The nanobody covered a broad surface on its target, a helix-turn-helix DNA binding domain protein, spanning helices, strands and loops. All structures and outcomes here are model predictions, and none was checked by experiment.

Target: MTPRAGDLVKVRDPFDRRRRIVARVDRVVRSQTAANVRDVLVLEGIDGTFGMRDVVEILGEPTHEETPAAFEALRVLWTASARQVAEHLNISISAARRQLKTLEGRGVVTSRRVTGYSDWGRMTTITEYMLTPAYAKAEVLETIPQMIDELGPYEARRAAMQYGITHEEYLTAKESKRWEDR

Starting nanobody: EVQLVESGGGLVQPGGSLRLSCAASGRISFFRSSGWYRQAPGKGRELVAGINRSGSDTGYADSVKGRFTISRDNAKNTLYLQMNSLRPEDTAVYYCAFSIRAILPVDEEDYNYWGQGTLVTVSS

Modelled complex:
């Protein structure tokens, strides 16, 4: 079956063929060059485009009925504004904000005000939402070896600390890559 | 390990143009936004321009808006800054930086990785 917008897919990492990325399809776009025309995937929260041959698997519908979709959006995005969650889920900003406030009221999501640029280029204060560290920590721990590869060891540790990962937990996760031949 | 290499700096006359490049080596899949900072002699470092992973969101300091354009080529892992209508006050060391945050951060402590810098001198 051909991937469509909204599908959860497993794709090959273009920079490491032994790795897989799980993400939601943002859109399918027609890519044209002088030599060819093909459909490509834009994955939510992932830069670049993916060819149809990069798709390993289309995953089933992901969630329990009681979990707002904004929870899964933040698992993919890690941090996001209400607008970014709305765009990811293809829903209104007000609907995304309502889901985020429900999750925040349950202690699953936390927020902070950050200085950043809006999509029209103006510096402003934006509310940034993220999973409370306890809910995000296990996923971030599993990705520590990749973070080290991408960011370097010092910056990977600093990034991990934002999710409540202790120095000892970081060192243990760092060593786990050496025990698994992937 | 990711390394950032800036290039394209140099000496240029007022009104001239330069294009800075920042080539990233390694895997950058965790970087969700990126930008250019500059530091003039005796001044603090300031954000010049930022861009998210897809290129759909950009931001510019007021002092460069309309003159500078940030862009990225994800296939080449390269960040660009096109600088037009250069002025003497644009003289600075320019640094590229990457962040794991999806929102374009202004505060430099939210950027996770930095290049070594490239000097731009605008002088008659």
């Amino acid at each position: 079956m051909t991937p469509r917008a909204g599908d959860l897919v497993k794709v090959r990492d273009p920079f490491d063929r032994r790795r897989r990325i799980v993400a939601r399809v943002d859109r399918v776009v027609r890519s044209q060059t002088a030599a060819n025309v093909r459909d490509v995937l834009v994955l939510e929260g992932i830069d670049g485009t993916f060819g149809m041959r990069d798709v390993v698997e289309i995953l089933g519908e992901p969630t329990h009925e009681e979990t707002p979709a904004a929870f899964e959006a933040l698992r993919v995005l890690w941090t996001a504004s209400a607008r970014q969650v709305a765009e990811h889920l293809n829903i209104s900003i007000s609907a995304a904000r309502r889901q985020l406030k429900t999750l925040e009221g349950r202690g699953v999501v936390t927020s902070r005000r950050v200085t950043g640029y809006s999509d029209w280029g103006r510096m402003t204060t934006i509310t940034e939402y993220m999973l409370t560290p306890a809910y995000a920590k296990a996923e971030v721990l599993e990705t520590i070896p990749q973070m080290i590869d991408e960011l370097g060891p010092y910056e990977a540790r600093r990034a991990a600390m934002q999710y409540g990962i202790t120095h000892e937990e970081y060192l243990t996760a760092k060593e786990s890559k050496r025990w698994e031949d992937r | 390990e990711v390394q950032l290499v800036e290039s394209g700096g140099g000496l240029v006359q007022p009104g001239g143009s330069l294009r800075l490049s920042c080539a990233a080596s390694g895997r950058i899949s965790f970087f969700r936004s990126s930008g250019w900072y500059r530091q003039a002699p005796g001044k603090g470092r300031e954000l010049v321009a930022g861009i998210n992973r897809s290129g759909s969101d950009t931001g510019y300091a007021d002092s460069v808006k309309g003159r500078f354009t940030i862009s990225r080529d994800n296939a080449k892992n390269t960040l660009y800054l096109q600088m037009n209508s250069l002025r003497p006050e644009d003289t600075a060391v320019y640094y590229c930086a990457f962040s794991i945050r999806a929102i374009l951060p202004v505060d430099e402590e939210d950027y996770n990785y930095w290049g070594q810098g490239t000097l731009v001198t605008v002088s008659s």

Residues are numbered sequentially along each chain, not by an antibody scheme. Each mutant was built on and compared with the template, the best design up to that point.

## Mutant 1

Arg27→His, Arg53→His and Val106→Ser were together predicted to be harmful, and no reliable pose emerged. Binder Val106 had lain against target Thr115, Gly116, Tyr117 and Met123. A small, polar serine may cover that patch poorly, although its effect was not isolated.

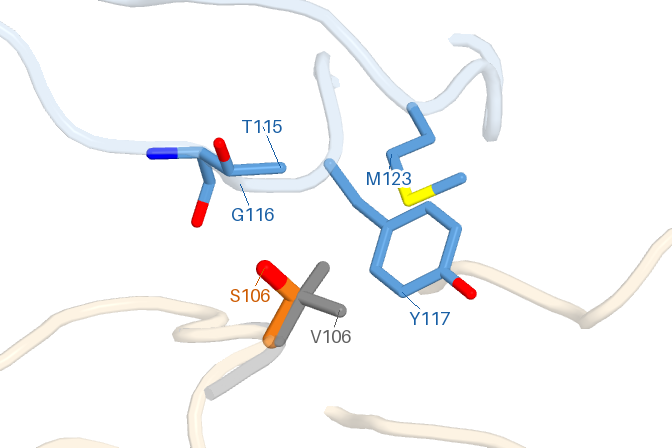
Val106→Ser, overlaid on the template pose near target Thr115, Tyr117 and Met123, with the old side chain gray, the new one orange and target residues blue. These views use one predicted model apiece and draw its polar contacts as dashes; the description keeps to bonds found in a majority of the models.

## Mutant 2

The combination of Ser29→Arg, Arg32→Lys and Asn112→Asp underperformed in silico, leaving the pose uncertain. Binder Ser29 had hydrogen-bonded to target Gln146 and Glu150, and binder Arg32 to the backbone of target Val76 and Leu77. Lysine keeps arginine's charge but offers fewer hydrogen-bonding directions, one possible cause.

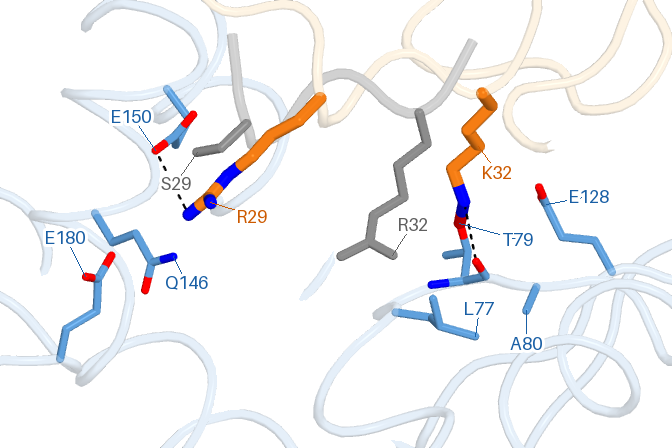
Ser29→Arg and Arg32→Lys with target Leu77, Gln146 and Glu150.

## Mutant 3

Arg101→His alone was predicted to weaken binding, and the pose became unreliable. The arginine had formed a salt bridge with target Glu128, despite lying near the like-charged target Arg112. Shorter and mostly neutral, histidine probably could not replace that pairing.

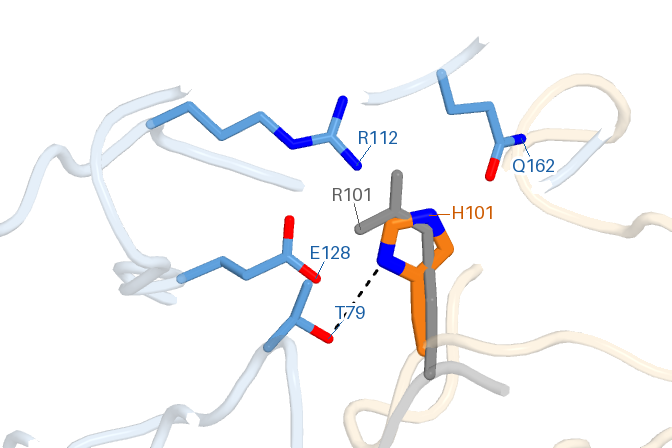
Arg101→His with target Thr79, Arg112 and Glu128.

## Mutant 4

For Ser29→Thr, Arg53→Ser and Leu104→Phe, the predicted effect was negative, with no dependable pose. Binder Arg53 had made no stable contact. Added bulk might have disturbed the hydrogen bonds of binder Ser29, or the fit that binder Leu104 had against target Tyr117.

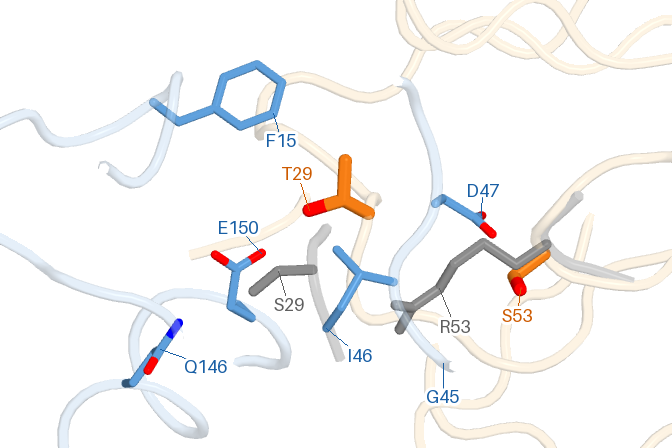
Ser29→Thr and Arg53→Ser, overlaid on the template pose, with target Asp47, Gln146 and Glu150.

## Mutant 5

Ser54→Arg, Asp57→His and Ala102→Leu were predicted to be harmless overall, and were not retained. Binder position 57 gave up a salt bridge with target Arg83, but escaped repulsion from target Asp119 and hydrogen-bonded to the backbone of target Tyr117 and Ser118. Binder Leu102 rested against target Leu77 and Gln84, while binder Arg54 found no lasting partner. Gains and losses may have cancelled.

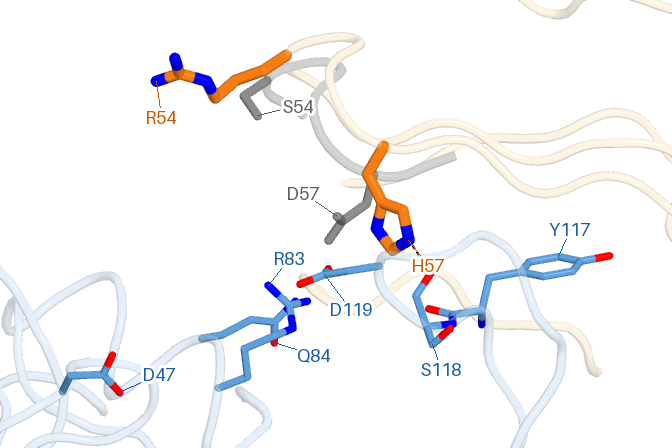
Asp57→His and Ser54→Arg with target Arg83, Tyr117, Ser118 and Asp119.

## Mutant 6

Leu104→Pro outperformed the template in silico and was carried forward. Leucine had leaned on target Tyr117, whereas proline only grazed target Gln84, Gly116 and Tyr117. Elsewhere, binder Asn112 gained a hydrogen bond to target Glu155, and binder Ile103 lost contact with target Val114. Proline may have stiffened CDR3 in a useful shape, since its own contacts did not explain the gain.

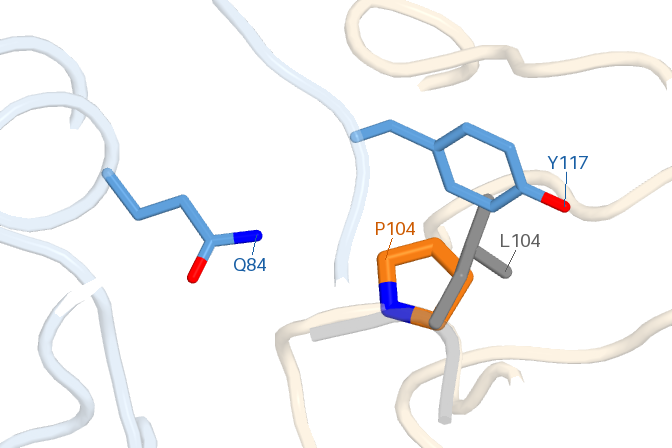
Leu104→Pro with target Gln84 and Tyr117.

## Mutant 7

Ser56→His was predicted to be harmful, and left the binding mode unresolved. The serine had hydrogen-bonded to target Glu87, and a bulkier ring probably could not reproduce that short-range geometry.

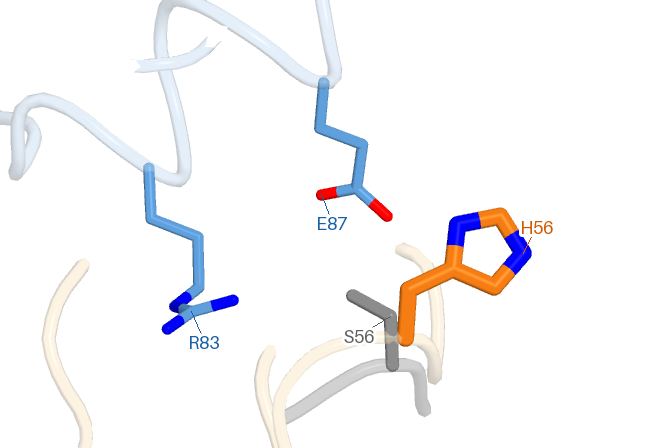
Ser56→His with target Arg83 and Glu87.

## Mutant 8

The predicted effect of Tyr113→Trp was neutral, so the template stood. Tyrosine had only brushed target Leu151. Tryptophan lay against target Glu150 and Leu151 and hydrogen-bonded to the former's backbone. Two lost contacts may have offset this: binder Val106 with target Tyr117, and binder Asn112 with target Glu155.

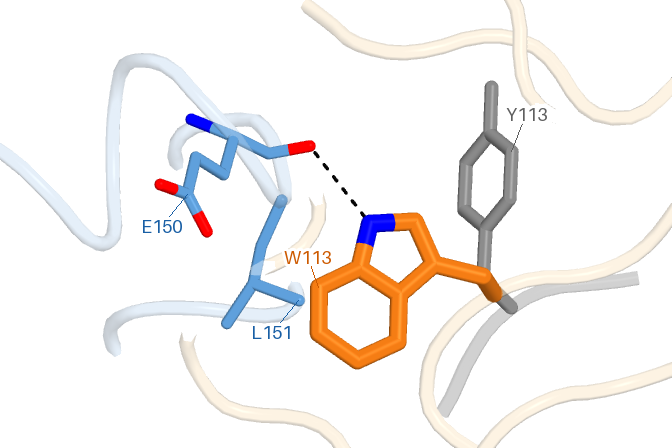
Tyr113→Trp with target Glu150 and Leu151.

## Mutant 9

Ser29→Thr, Ile100→Leu and Ile103→Gln were predicted to weaken binding greatly, and no credible pose remained. Binder Ile100 had touched target Leu151, and binder Ile103 had nestled against target Ser81, Ile126 and Glu128. Polar glutamine may suit that site poorly, but the other changes could also have contributed.

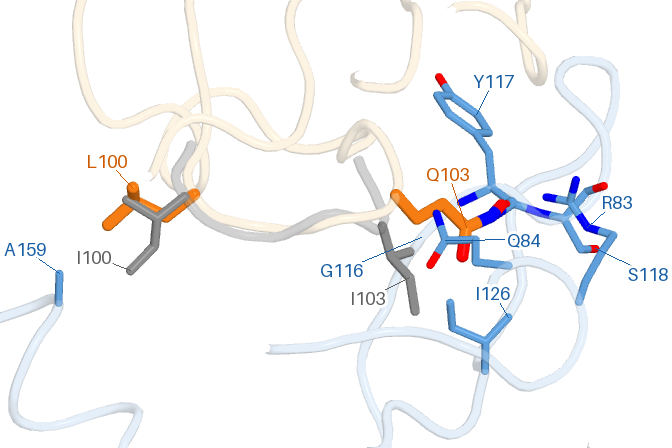
Ile103→Gln and Ile100→Leu with target Gln84, Tyr117, Ile126 and Ala159.

## Mutant 10

Arg32→Phe underperformed severely in silico, with no trustworthy pose. Arginine had rested against target Leu77 and Trp78 while hydrogen-bonding to the backbone of target Val76 and Leu77. Phenylalanine can pack but has no side-chain donor, suggesting that those bonds mattered.

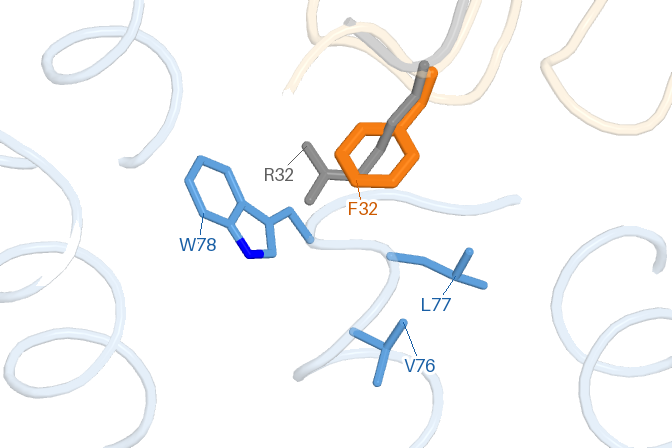
Arg32→Phe with target Val76, Leu77 and Trp78.

## Mutant 11

Tyr113→Gln was predicted to strengthen binding greatly, and this mutant became the template. A glancing contact with target Leu151 became a hydrogen bond to its backbone. Binder Glu1 also reached that leucine, while binder Ser29 lost its bond to target Gln146. Tryptophan had bonded to the neighboring backbone without net benefit, so the slimmer amide may simply have fitted better.

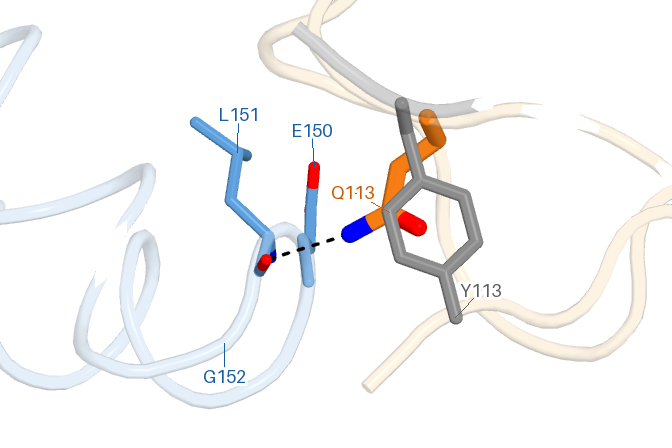
Tyr113→Gln with target Glu150, Leu151 and Gly152.

## Mutant 12

Arg53→Ser, Arg101→His and Asp110→Arg were jointly predicted to be helpful, and all were kept. Binder Asp110 had no stable contact in the template, whereas the new arginine lay against target Val114 and formed a salt bridge with target Glu128, though close to target Arg112. Binder His101 hydrogen-bonded to target Thr79, and position 53 still lacked a steady partner. Binder Tyr111 gained a backbone hydrogen bond to target Arg158, while binder Ser54 lost a bond to target Glu87.

Arg101→His had underperformed alone on an earlier template. It was plausibly tolerated here because binder Arg110 took over the salt bridge.

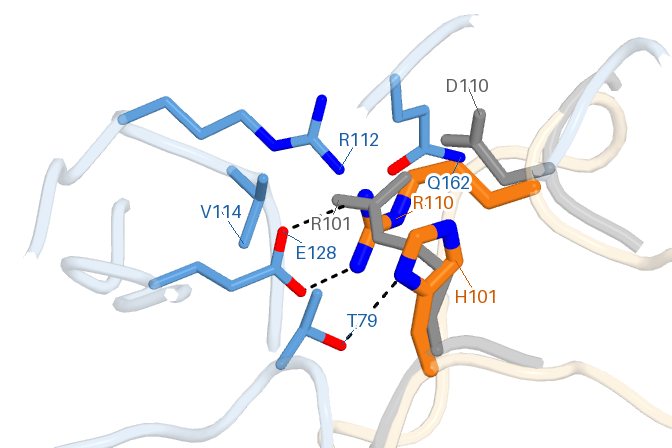
Arg101→His and Asp110→Arg with target Thr79, Arg112, Val114 and Glu128.

## Mutant 13

With Gly59→Lys, Ala102→Gly and Ile103→Val, the predicted effect was negative. Binder Lys59 gained a salt bridge to target Asp119, but the smaller Val103 no longer reached target Ala80. Binder Gly102 added a backbone hydrogen bond to target Thr79, while binder His101 lost its bond there and binder Asp57 lost its salt bridge to target Arg83. Looser packing and a more flexible CDR3 may have outweighed the new contacts.

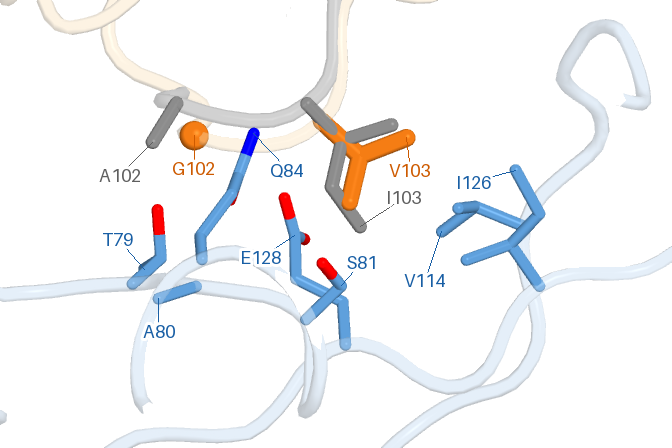
Ile103→Val and Ala102→Gly with target Thr79, Ala80, Ser81 and Ile126.

## Mutant 14

Arg27→Val, Phe30→Tyr and Tyr111→Val together underperformed in silico. Binder position 27 still touched target Glu150, and position 30 kept its contacts, including target Trp78 and Met147. Binder position 111 lost its backbone hydrogen bond to target Arg158, and binder Asp57 its bond to target Gln84. These losses, or a hydroxyl in a largely nonpolar site, could account for the decline.

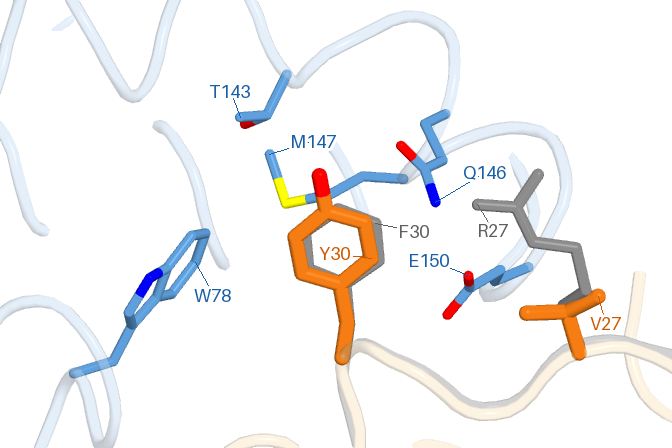
Phe30→Tyr and Arg27→Val with target Trp78, Met147 and Glu150.

## Mutant 15

Gly59→Lys alone was predicted to be harmless but no improvement, and was not kept. Glycine had made no lasting contact. Lysine touched target Tyr117 and Ser118 and paired with target Asp119, a gain perhaps cancelled by repulsion from target Arg83. This implicated the two CDR3 changes in the decline of mutant 13.

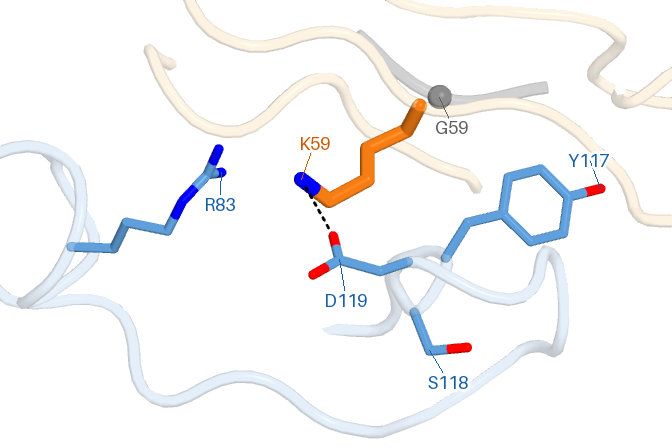
Gly59→Lys with target Arg83, Tyr117, Ser118 and Asp119.

## Mutant 16

Phe31→Leu, Asn52→Arg and Ala102→Trp were predicted to be very harmful, and gave no reliable pose. Binder Phe31 had rested on target Leu151, Asn52 had skimmed target Gln84 and Glu87, and Ala102 had bonded through its backbone to target Gln84. Lost aromatic packing or crowding by the larger side chains might be responsible.

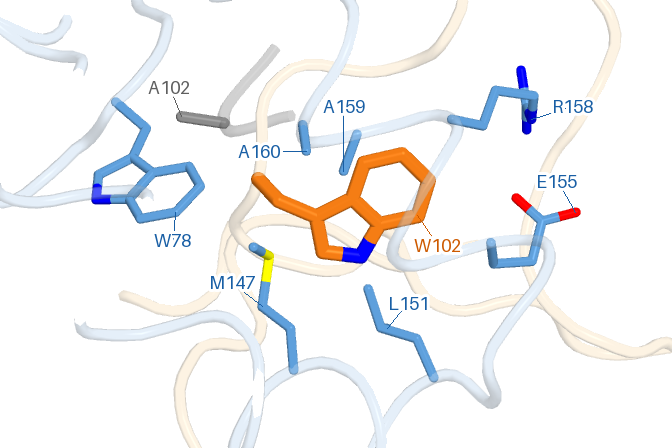
Ala102→Trp, overlaid on the template pose, with target Trp78, Met147, Leu151 and Ala159.

## What the predictions favor

The best design was mutant 12, carrying Arg53→Ser, Arg101→His, Leu104→Pro, Asp110→Arg and Tyr113→Gln. It far outperformed the starting nanobody in silico, and its interface was predicted with confidence.

Final nanobody: EVQLVESGGGLVQPGGSLRLSCAASGRISFFRSSGWYRQAPGKGRELVAGINSSGSDTGYADSVKGRFTISRDNAKNTLYLQMNSLRPEDTAVYYCAFSIHAIPPVDEERYNQWGQGTLVTVSS

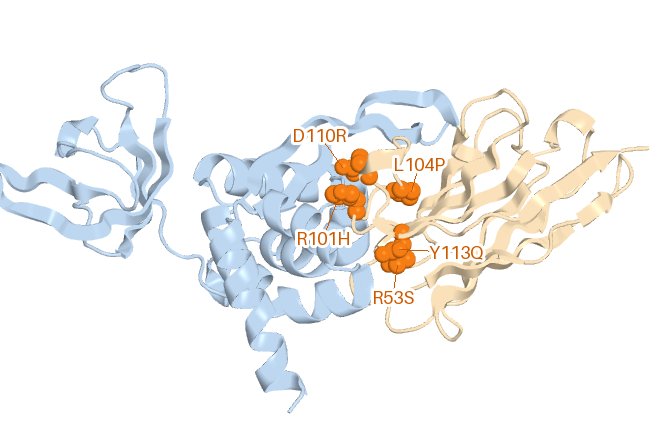
The final complex, with the target pale blue, the binder pale orange and side chains differing from the start as orange spheres.

On the helical surface, the predictions favored binder Arg32 bonding to the backbone of target Val76 and Leu77, and a slim amide at binder position 113 bonding to the backbone of target Leu151. Small hydroxyls at binder positions 29 and 56 met target Glu150 and Glu87, and binder Asp57 paired with target Arg83. Binder Phe30 and Phe31 covered target Trp78, Met147 and Leu151.

Along the strands, they favored proline at binder position 104, flanked by nonpolar Ile103 against target Ile126 and Val106 against target Tyr117 and Met123. Target Glu128 appeared to need an arginine partner, from binder position 101 or 110. Support for positions 29, 30, 31, 57, 103 and 106 was less direct, because they were changed only in combination.

The predictions argued against leaving target Glu128 unpaired, or placing phenylalanine at binder position 32 or histidine at 56. Extra contacts alone, as with binder Trp113 or Lys59, brought no predicted gain.